# Refining an antibody Fv against a DUF1934 protein

The target is a DUF1934 domain-containing protein from Lapidilactobacillus: MVPHTAIQVQLTTKIDQGGVIETHQFTETGELTQKGTTLYLRYQEHQGEQPAVPVTFKLQTDQLLLTRGTTELRSQLLFQEQQTTTGQYQTVYGNLALTTQTTKFQVELDLPHLTGQIAVDYQLFSGDNLLGKYELRLIFNK

The starting Fv, numbered sequentially along each chain: VH: EVQLQQSGAELVKPGASVKISCKASGYTVTAYRANWVKQSRGKSLEWIGYINLYIGNTNYNQRFKGKATLTVDKSSSTAYIQLNSLTSEDSAVYYCARDPSYEIPFFAYWGQGTSVTVSS VL: DIVMTQTTSSLSASLGDRVTISCRASQDINNRLNWYQQKPDGTVKLLLYYNTNLASGVPSRFSGSGSGTDYSLTISNLEPEDIATYYCQQLSYLPYTFGGGTKLEIK

Co-folded model of the target and the binder:
Amino acid sequence: MVPHTAIQVQLTTKIDQGGVIETHQFTETGELTQKGTTLYLRYQEHQGEQPAVPVTFKLQTDQLLLTRGTTELRSQLLFQEQQTTTGQYQTVYGNLALTTQTTKFQVELDLPHLTGQIAVDYQLFSGDNLLGKYELRLIFNK
Amino acid sequence: EVQLQQSGAELVKPGASVKISCKASGYTVTAYRANWVKQSRGKSLEWIGYINLYIGNTNYNQRFKGKATLTVDKSSSTAYIQLNSLTSEDSAVYYCARDPSYEIPFFAYWGQGTSVTVSS
Amino acid sequence: DIVMTQTTSSLSASLGDRVTISCRASQDINNRLNWYQQKPDGTVKLLLYYNTNLASGVPSRFSGSGSGTDYSLTISNLEPEDIATYYCQQLSYLPYTFGGGTKLEIK
């Protein structure tokens, strides 16, 4: 079908940590791969002069797995609508087991035109400790 | 390994200003915030504020507004603190501490500290 | 501001001992609490993050416990390198605040 296709990715993440709000935005070239009902969106995320960070969105019918980083600094977050899931945040000085609470999960795809939108709102916890509230918005197109 | 290098010790007179630098040296640094911390002799640590190294926004402890100014050189990922109108109460060791991710604050990496001595 | 209180400012113990350092917050901080070790030369190192998570390279004889407003750092089998001052810090509410420190000396 369209097993390996170049796309443009725009990712905006609004972060609320204790009432302090930051917005991070990335515009990158990536690739889209479809395997059955699973869609893979991959790109290298650039942050100024720092090394690029590999990012993978694995989208399935009712869930999204976000993997960011390499073995030395890596996070894995699973999003399922109205669900609490487990994830990991690995750093060079330690690992933090995460609980992800997804409060919004909306996906709109037009794969014949190579466009789509993903909106995920979630909260991250370590144990009972709220780390932050996040609004993730991804747009891709050819 | 990740190492934060701060500029050297300062001996200054009252009323002067100083500017302290903090630069990451290391290939694994994805540091998004630089925090600054003050420690007066024989006393605890006080958070001054942070600067986001990427977008340049700042957040100050109210006690240090007007005393401290945080800036960044994004091209070198160097964070700075400028201390103005110095008095003897500003004599302290100043630390930078950086977060490895914008998602989770850790104060994970600390600089060696910069001693500022204000004497007449 | 959240007040972090370490009521014991100084502590003496023998090598091999088990010591506990307390930290109390003026309100619930939801386990967003770090522990730091400051060596006599001024070097600061993260020991534990978010209460119970051991930082990489930190010996397993260090552990954290507590919840809500009351937290503790436990050091078992004290070693000579554990001579330091220990600080707690809350990360729930700005401004981030530190405890007053607990200086550990070995007899």

All structures and binding effects described here are computed predictions, and none has been measured.

## The heavy loops and light CDR1

The first step changes heavy asparagine 57 to leucine and heavy isoleucine 104 to lysine, and the variant ranks below the starting design for predicted binding. Heavy Asn57 only grazes target Glu22, whereas heavy Ile104 nestles against target Tyr89, Leu96 and Leu131. The variant cannot be placed reliably on the target. Burying a charge among these hydrophobic side chains is the likely problem, although neither replacement is tested alone.

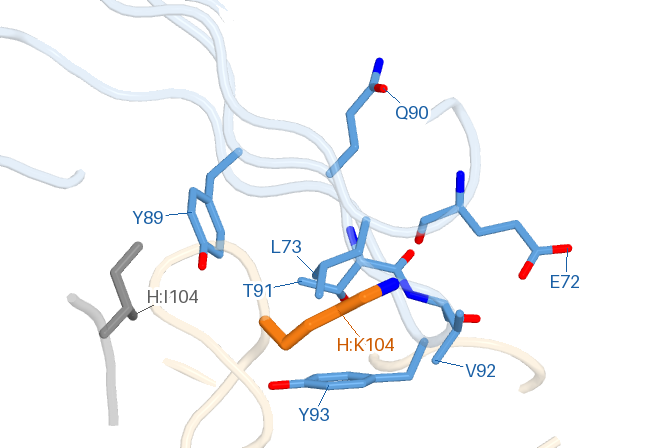
Heavy isoleucine 104 to lysine, overlaid on the earlier pose near target Leu73, Tyr89 and Thr91, with the old side chain gray, the new one orange and the target blue. Throughout, dashed lines are the polar contacts of just the one model drawn; the description keeps to bonds found in a majority of the models.

Changing light asparagine 30 to serine brings no predicted change from the best design so far. The asparagine rests against target Asn129 and makes a backbone hydrogen bond to it, while serine hardly reaches it. Those contacts seem dispensable here.

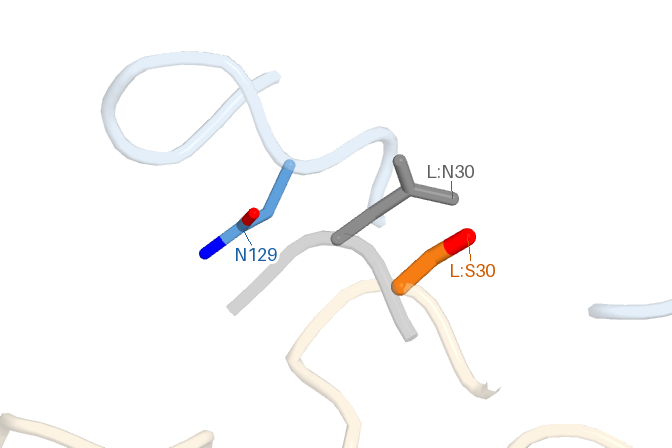
Light asparagine 30 to serine, beside target Asn129.

In silico, changing heavy tyrosine 32 to serine and heavy proline 100 to lysine should lower affinity. Heavy Tyr32 lies against target Gln47 and hydrogen-bonds to it, and heavy Pro100 brushes target Leu73. No trustworthy binding arrangement emerges afterward. Losing the aromatic ring, loosening CDR3 or adding a charge could each contribute.

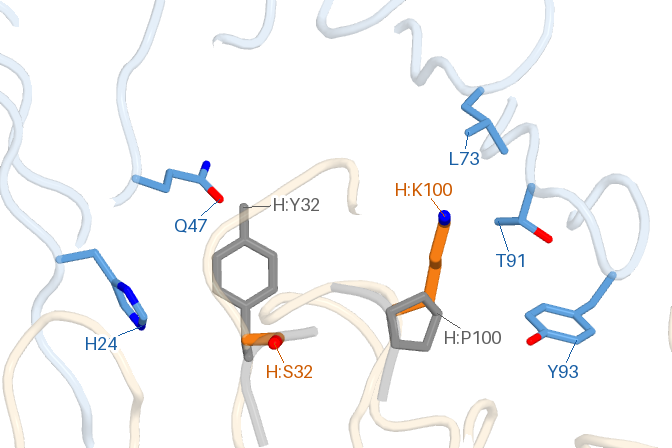
Heavy tyrosine 32 to serine and proline 100 to lysine, near target Gln47 and Leu73.

When heavy tyrosine 102 to aspartate and heavy glutamate 103 to serine are introduced together, predicted binding weakens. Heavy Tyr102 covers target Ile15 and His24, while heavy Glu103 leans on target Tyr134 and forms a salt bridge with target Arg68. The variant's position is uncertain, but these small polar side chains probably cannot fill the same space.

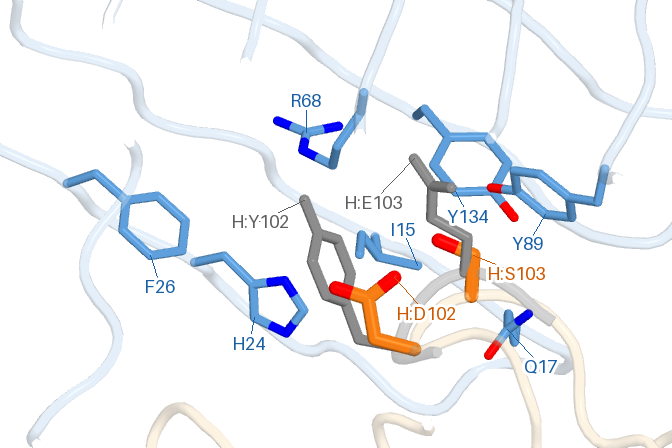
Heavy tyrosine 102 to aspartate and glutamate 103 to serine, among target Ile15, His24, Arg68 and Tyr134.

## Heavy CDR2 and CDR3

Against the best design so far, the heavy tyrosine 50 to alanine variant ranks about equally for predicted binding. The ring only skims target Val20 and Glu22, which may explain why it can be spared. Alanine makes no lasting contact, and heavy Glu103 stops resting on target Tyr134.

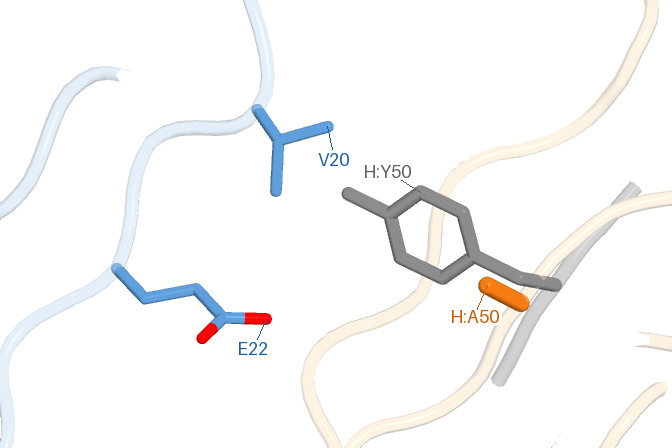
Heavy tyrosine 50 to alanine, near target Val20 and Glu22.

Pairing heavy tyrosine 50 to lysine with heavy serine 101 to glycine gives essentially no change in modelled binding. Lysine finds no stable partner. Heavy Ser101 touches and hydrogen-bonds to target Tyr89, and glycine keeps a bond through its backbone, perhaps softening the loss. Elsewhere, heavy Tyr102 gains contact with target Arg68, and heavy Arg33 loses its hydrogen bond to target Gln17.

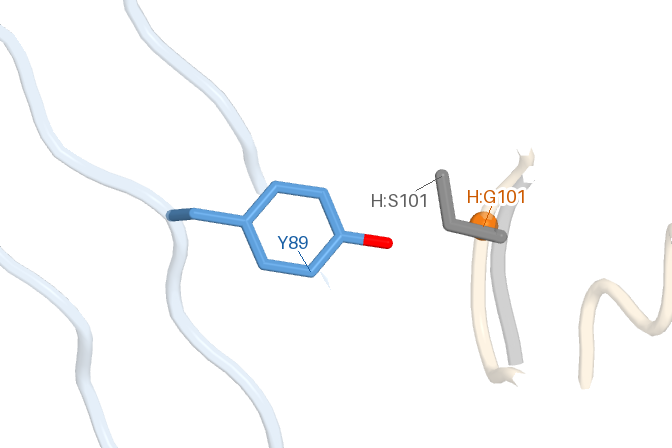
Heavy serine 101 to glycine, beside target Tyr89.

Changing heavy tyrosine 102 to glycine is expected to lower affinity. The ring that covers target Ile15 and His24 disappears, and the model no longer settles on a convincing complex. This lone replacement shows that the tyrosine matters, probably through its packing, though glycine may also make the loop too flexible.

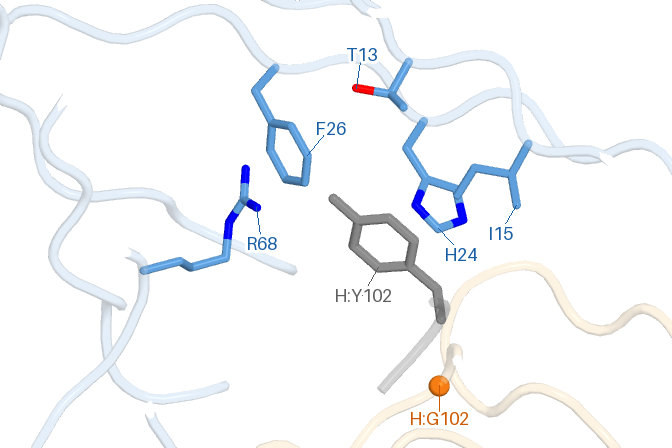
Heavy tyrosine 102 to glycine, near target Ile15, His24 and Phe26.

## Heavy CDR3 and light CDR1

When heavy glutamate 103 to aspartate and light arginine 32 to leucine are introduced, predicted binding improves. The shorter acid keeps the backbone hydrogen bonds to target Gln17 and Tyr134, but trades the salt bridge with target Arg68 for packing and a hydrogen bond with target Tyr89. Light Leu32 gives up arginine's bond to the backbone of target Leu130, stays against target Asn129 and Leu131, and reaches target Ser126. Light Ser92 also gains a hydrogen bond to target Asn129, while light Asn31 and Tyr50 lose some packing.

A compact acid and a hydrophobic neighbor for target Leu131 are both plausible benefits, but their contributions cannot be separated. Both replacements are carried forward.

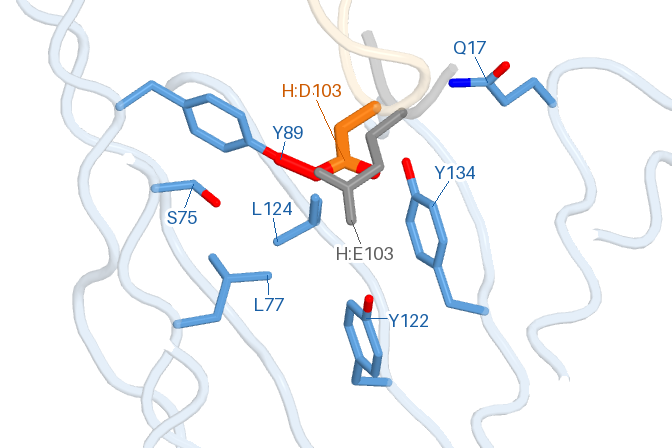
Heavy glutamate 103 to aspartate, among target Gln17, Tyr89 and Tyr134.

Tried on this new background, light asparagine 30 to serine ranks higher for predicted binding and is kept. Both side chains rest against target Asn129, so the contacts do not explain the gain. Since the same replacement was neutral earlier, its value may depend on its surroundings, perhaps the nearby light Leu32.

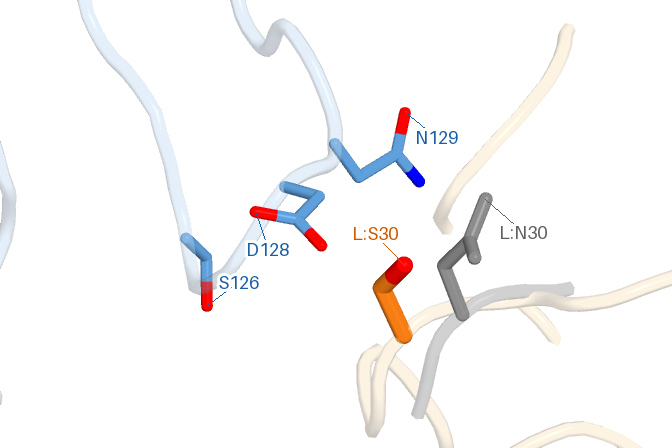
Light asparagine 30 to serine, near target Ser126, Asp128 and Asn129.

Combining heavy asparagine 52 to serine with heavy isoleucine 104 to leucine is a predicted setback from the best design so far. Serine loses the asparagine's faint contacts with target Glu22 and His24. Heavy Ile104 now sits against target Tyr89, Leu98 and Leu124, whereas leucine keeps Tyr89 but exchanges the others for target Leu131. Side-chain shape may matter in this hydrophobic patch, though the serine could share the blame.

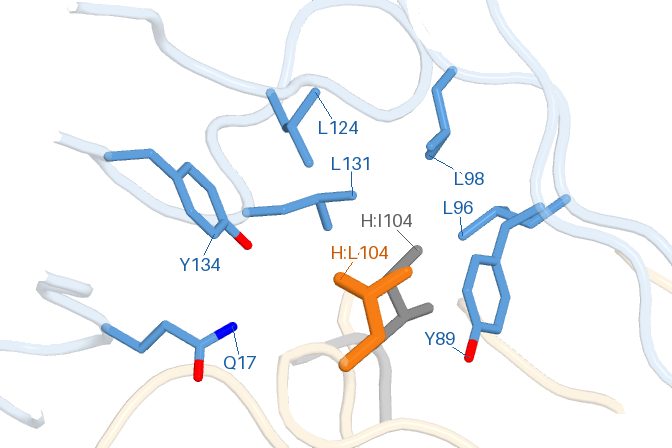
Heavy isoleucine 104 to leucine, among target Tyr89, Leu98, Leu124 and Leu131.

## CDR1 of each chain

In silico, heavy valine 29 to leucine should leave affinity about the same. Valine lies against target Leu73, while leucine merely grazes target Gln50. A new contact between heavy Phe106 and target Tyr93 may offset the loss.

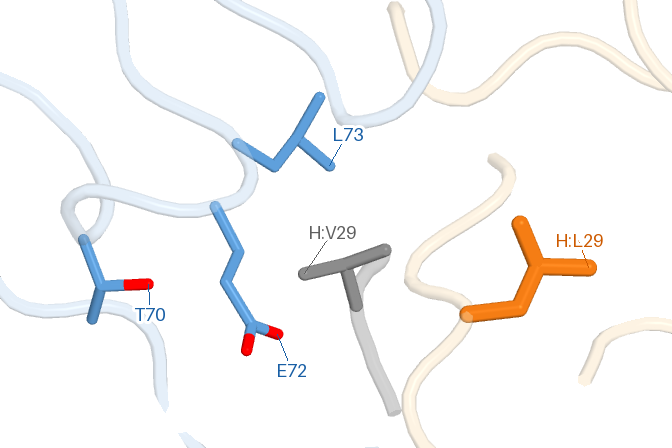
Heavy valine 29 to leucine, near target Thr70, Glu72 and Leu73.

With light serine 30 to aspartate and light leucine 32 to serine in place, computed binding weakens. Light Ser30 touches target Asn129, while aspartate spreads across target Gly127, Asp128 and Asn129 and hydrogen-bonds to the backbone there. However, its negative charge sits close to that of target Asp128. Light Ser32 hydrogen-bonds to target Asn129 but loses leucine's packing there and on target Leu131, and heavy Ser101 and Asp103 also lose hydrogen bonds. Repulsion and lost contacts plausibly outweigh the new bonds.

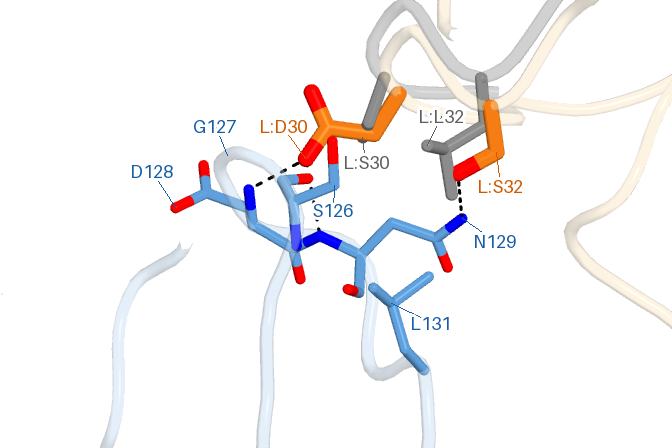
Light serine 30 to aspartate and leucine 32 to serine, beside target Asp128, Asn129 and Leu131.

The heavy alanine 31 to asparagine variant ranks below the best design so far for predicted binding. Alanine has no consistent partner, while asparagine touches target Gln47 and makes a backbone hydrogen bond to it. The cost may lie in CDR3: heavy Ser101 lets go of target Tyr89, and heavy Asp103 engages that residue while swapping its hydrogen bond to target Tyr134 for a backbone one.

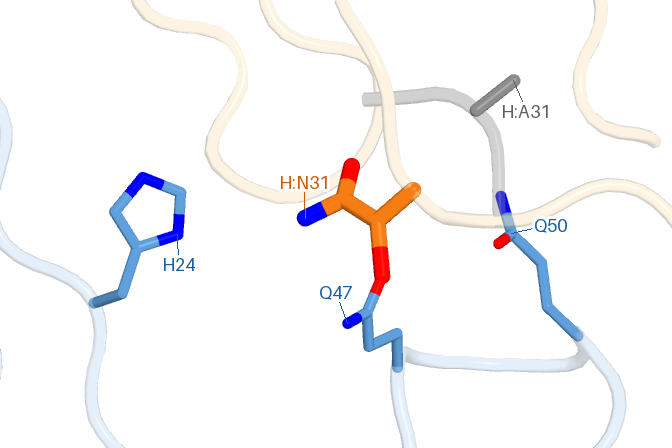
Heavy alanine 31 to asparagine, near target His24, Gln47 and Gln50.

## Light CDR3 and the heavy loops

Changing light leucine 94 to phenylalanine is a predicted improvement on the best design so far. Leucine scarcely reaches target Gln17 and Gly18, whereas the broad aromatic ring settles against target Gln17 and Val20. It seems to fill unused space without disturbing other contacts, and the replacement is kept.

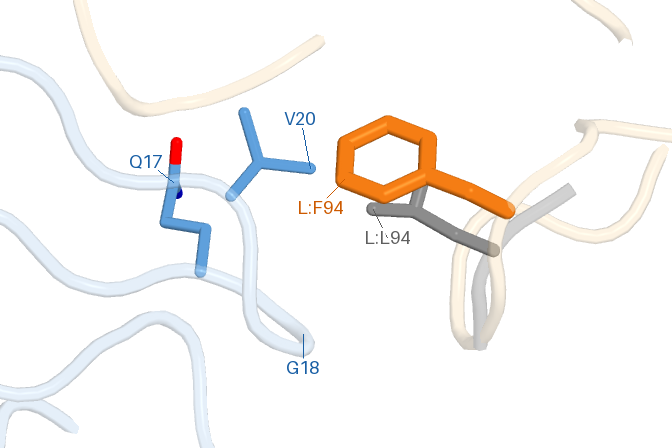
Light leucine 94 to phenylalanine, beside target Gln17, Gly18 and Val20.

Repeated on this design, heavy valine 29 to leucine is not expected to alter affinity. A glancing contact with target Leu73 gives way to an equally faint one with target Gln50, suggesting a peripheral position. Valine stays.

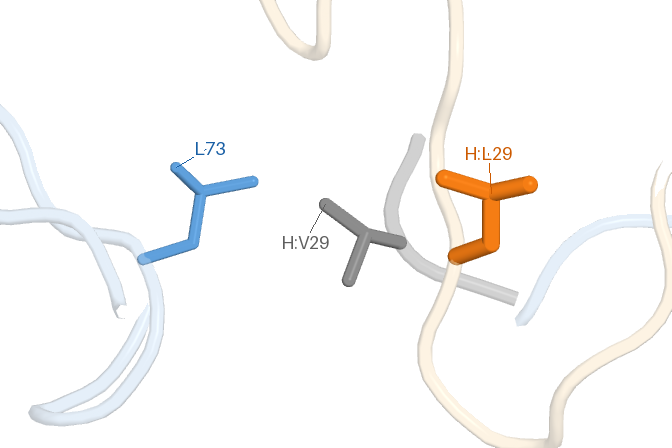
Heavy valine 29 to leucine, near target Leu73.

When heavy alanine 31 to asparagine and heavy asparagine 57 to phenylalanine are introduced in one step, predicted binding is essentially unchanged. Heavy Asn31 loses alanine's faint contact with target Gln50. Heavy Phe57 lies across target Val20, Ile21 and Glu22, a strand that asparagine only brushes. Heavy Thr30 gains contact with target Val53, but heavy Ile55 leaves target Glu22, and heavy Asp103 shifts its hydrogen bond from target Tyr134 to Tyr89. The ring may offset a cost at heavy position 31, but it is never tested alone. Neither replacement is kept.

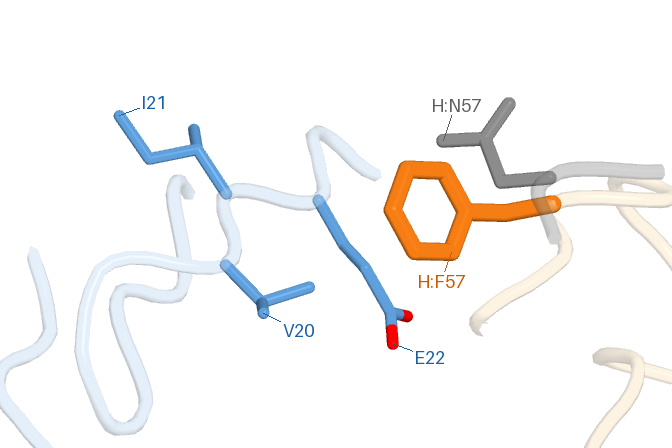
Heavy asparagine 57 to phenylalanine, beside target Val20, Ile21 and Glu22.

## The whole interface

The best design overall carries heavy Asp103 and light Ser30, Leu32 and Phe94. It ranks far above the start for predicted binding, and its interface is modelled with moderate confidence.

Its sequence: VH: EVQLQQSGAELVKPGASVKISCKASGYTVTAYRANWVKQSRGKSLEWIGYINLYIGNTNYNQRFKGKATLTVDKSSSTAYIQLNSLTSEDSAVYYCARDPSYDIPFFAYWGQGTSVTVSS VL: DIVMTQTTSSLSASLGDRVTISCRASQDISNLLNWYQQKPDGTVKLLLYYNTNLASGVPSRFSGSGSGTDYSLTISNLEPEDIATYYCQQLSYFPYTFGGGTKLEIK

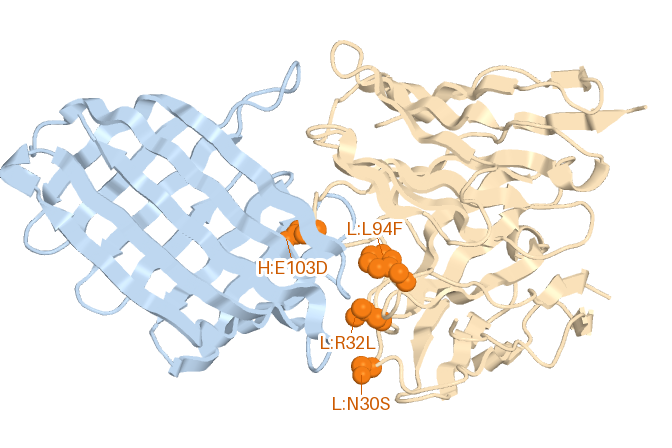
The final complex, with the target pale blue, the binder pale orange and the side chains that differ from the start as orange spheres.

The predictions favor an interface centered on heavy CDR3: an aromatic ring at 102 over target Ile15 and His24, a short acid at 103 by target Tyr134, and isoleucine at 104 against target Tyr89. On the light chain, they favor a small neutral residue at 30, a hydrophobic one at 32 beside target Leu131, and an aromatic one at 94 against target Gln17 and Val20. The gain from heavy Asp103 and light Leu32 is shown only for the pair. Supporting contacts, never varied here, include the salt bridge from heavy Arg33 to target Glu22 and the cluster of heavy Ala108, heavy Tyr109 and light Ser56 around target Tyr93.

The predictions argue against removing the ring at heavy 102 or introducing heavy Asn31 alone. Less directly, paired replacements caution against lysine or leucine at heavy 104, losing heavy Tyr32 and Pro100 together, and placing an acid beside target Asp128.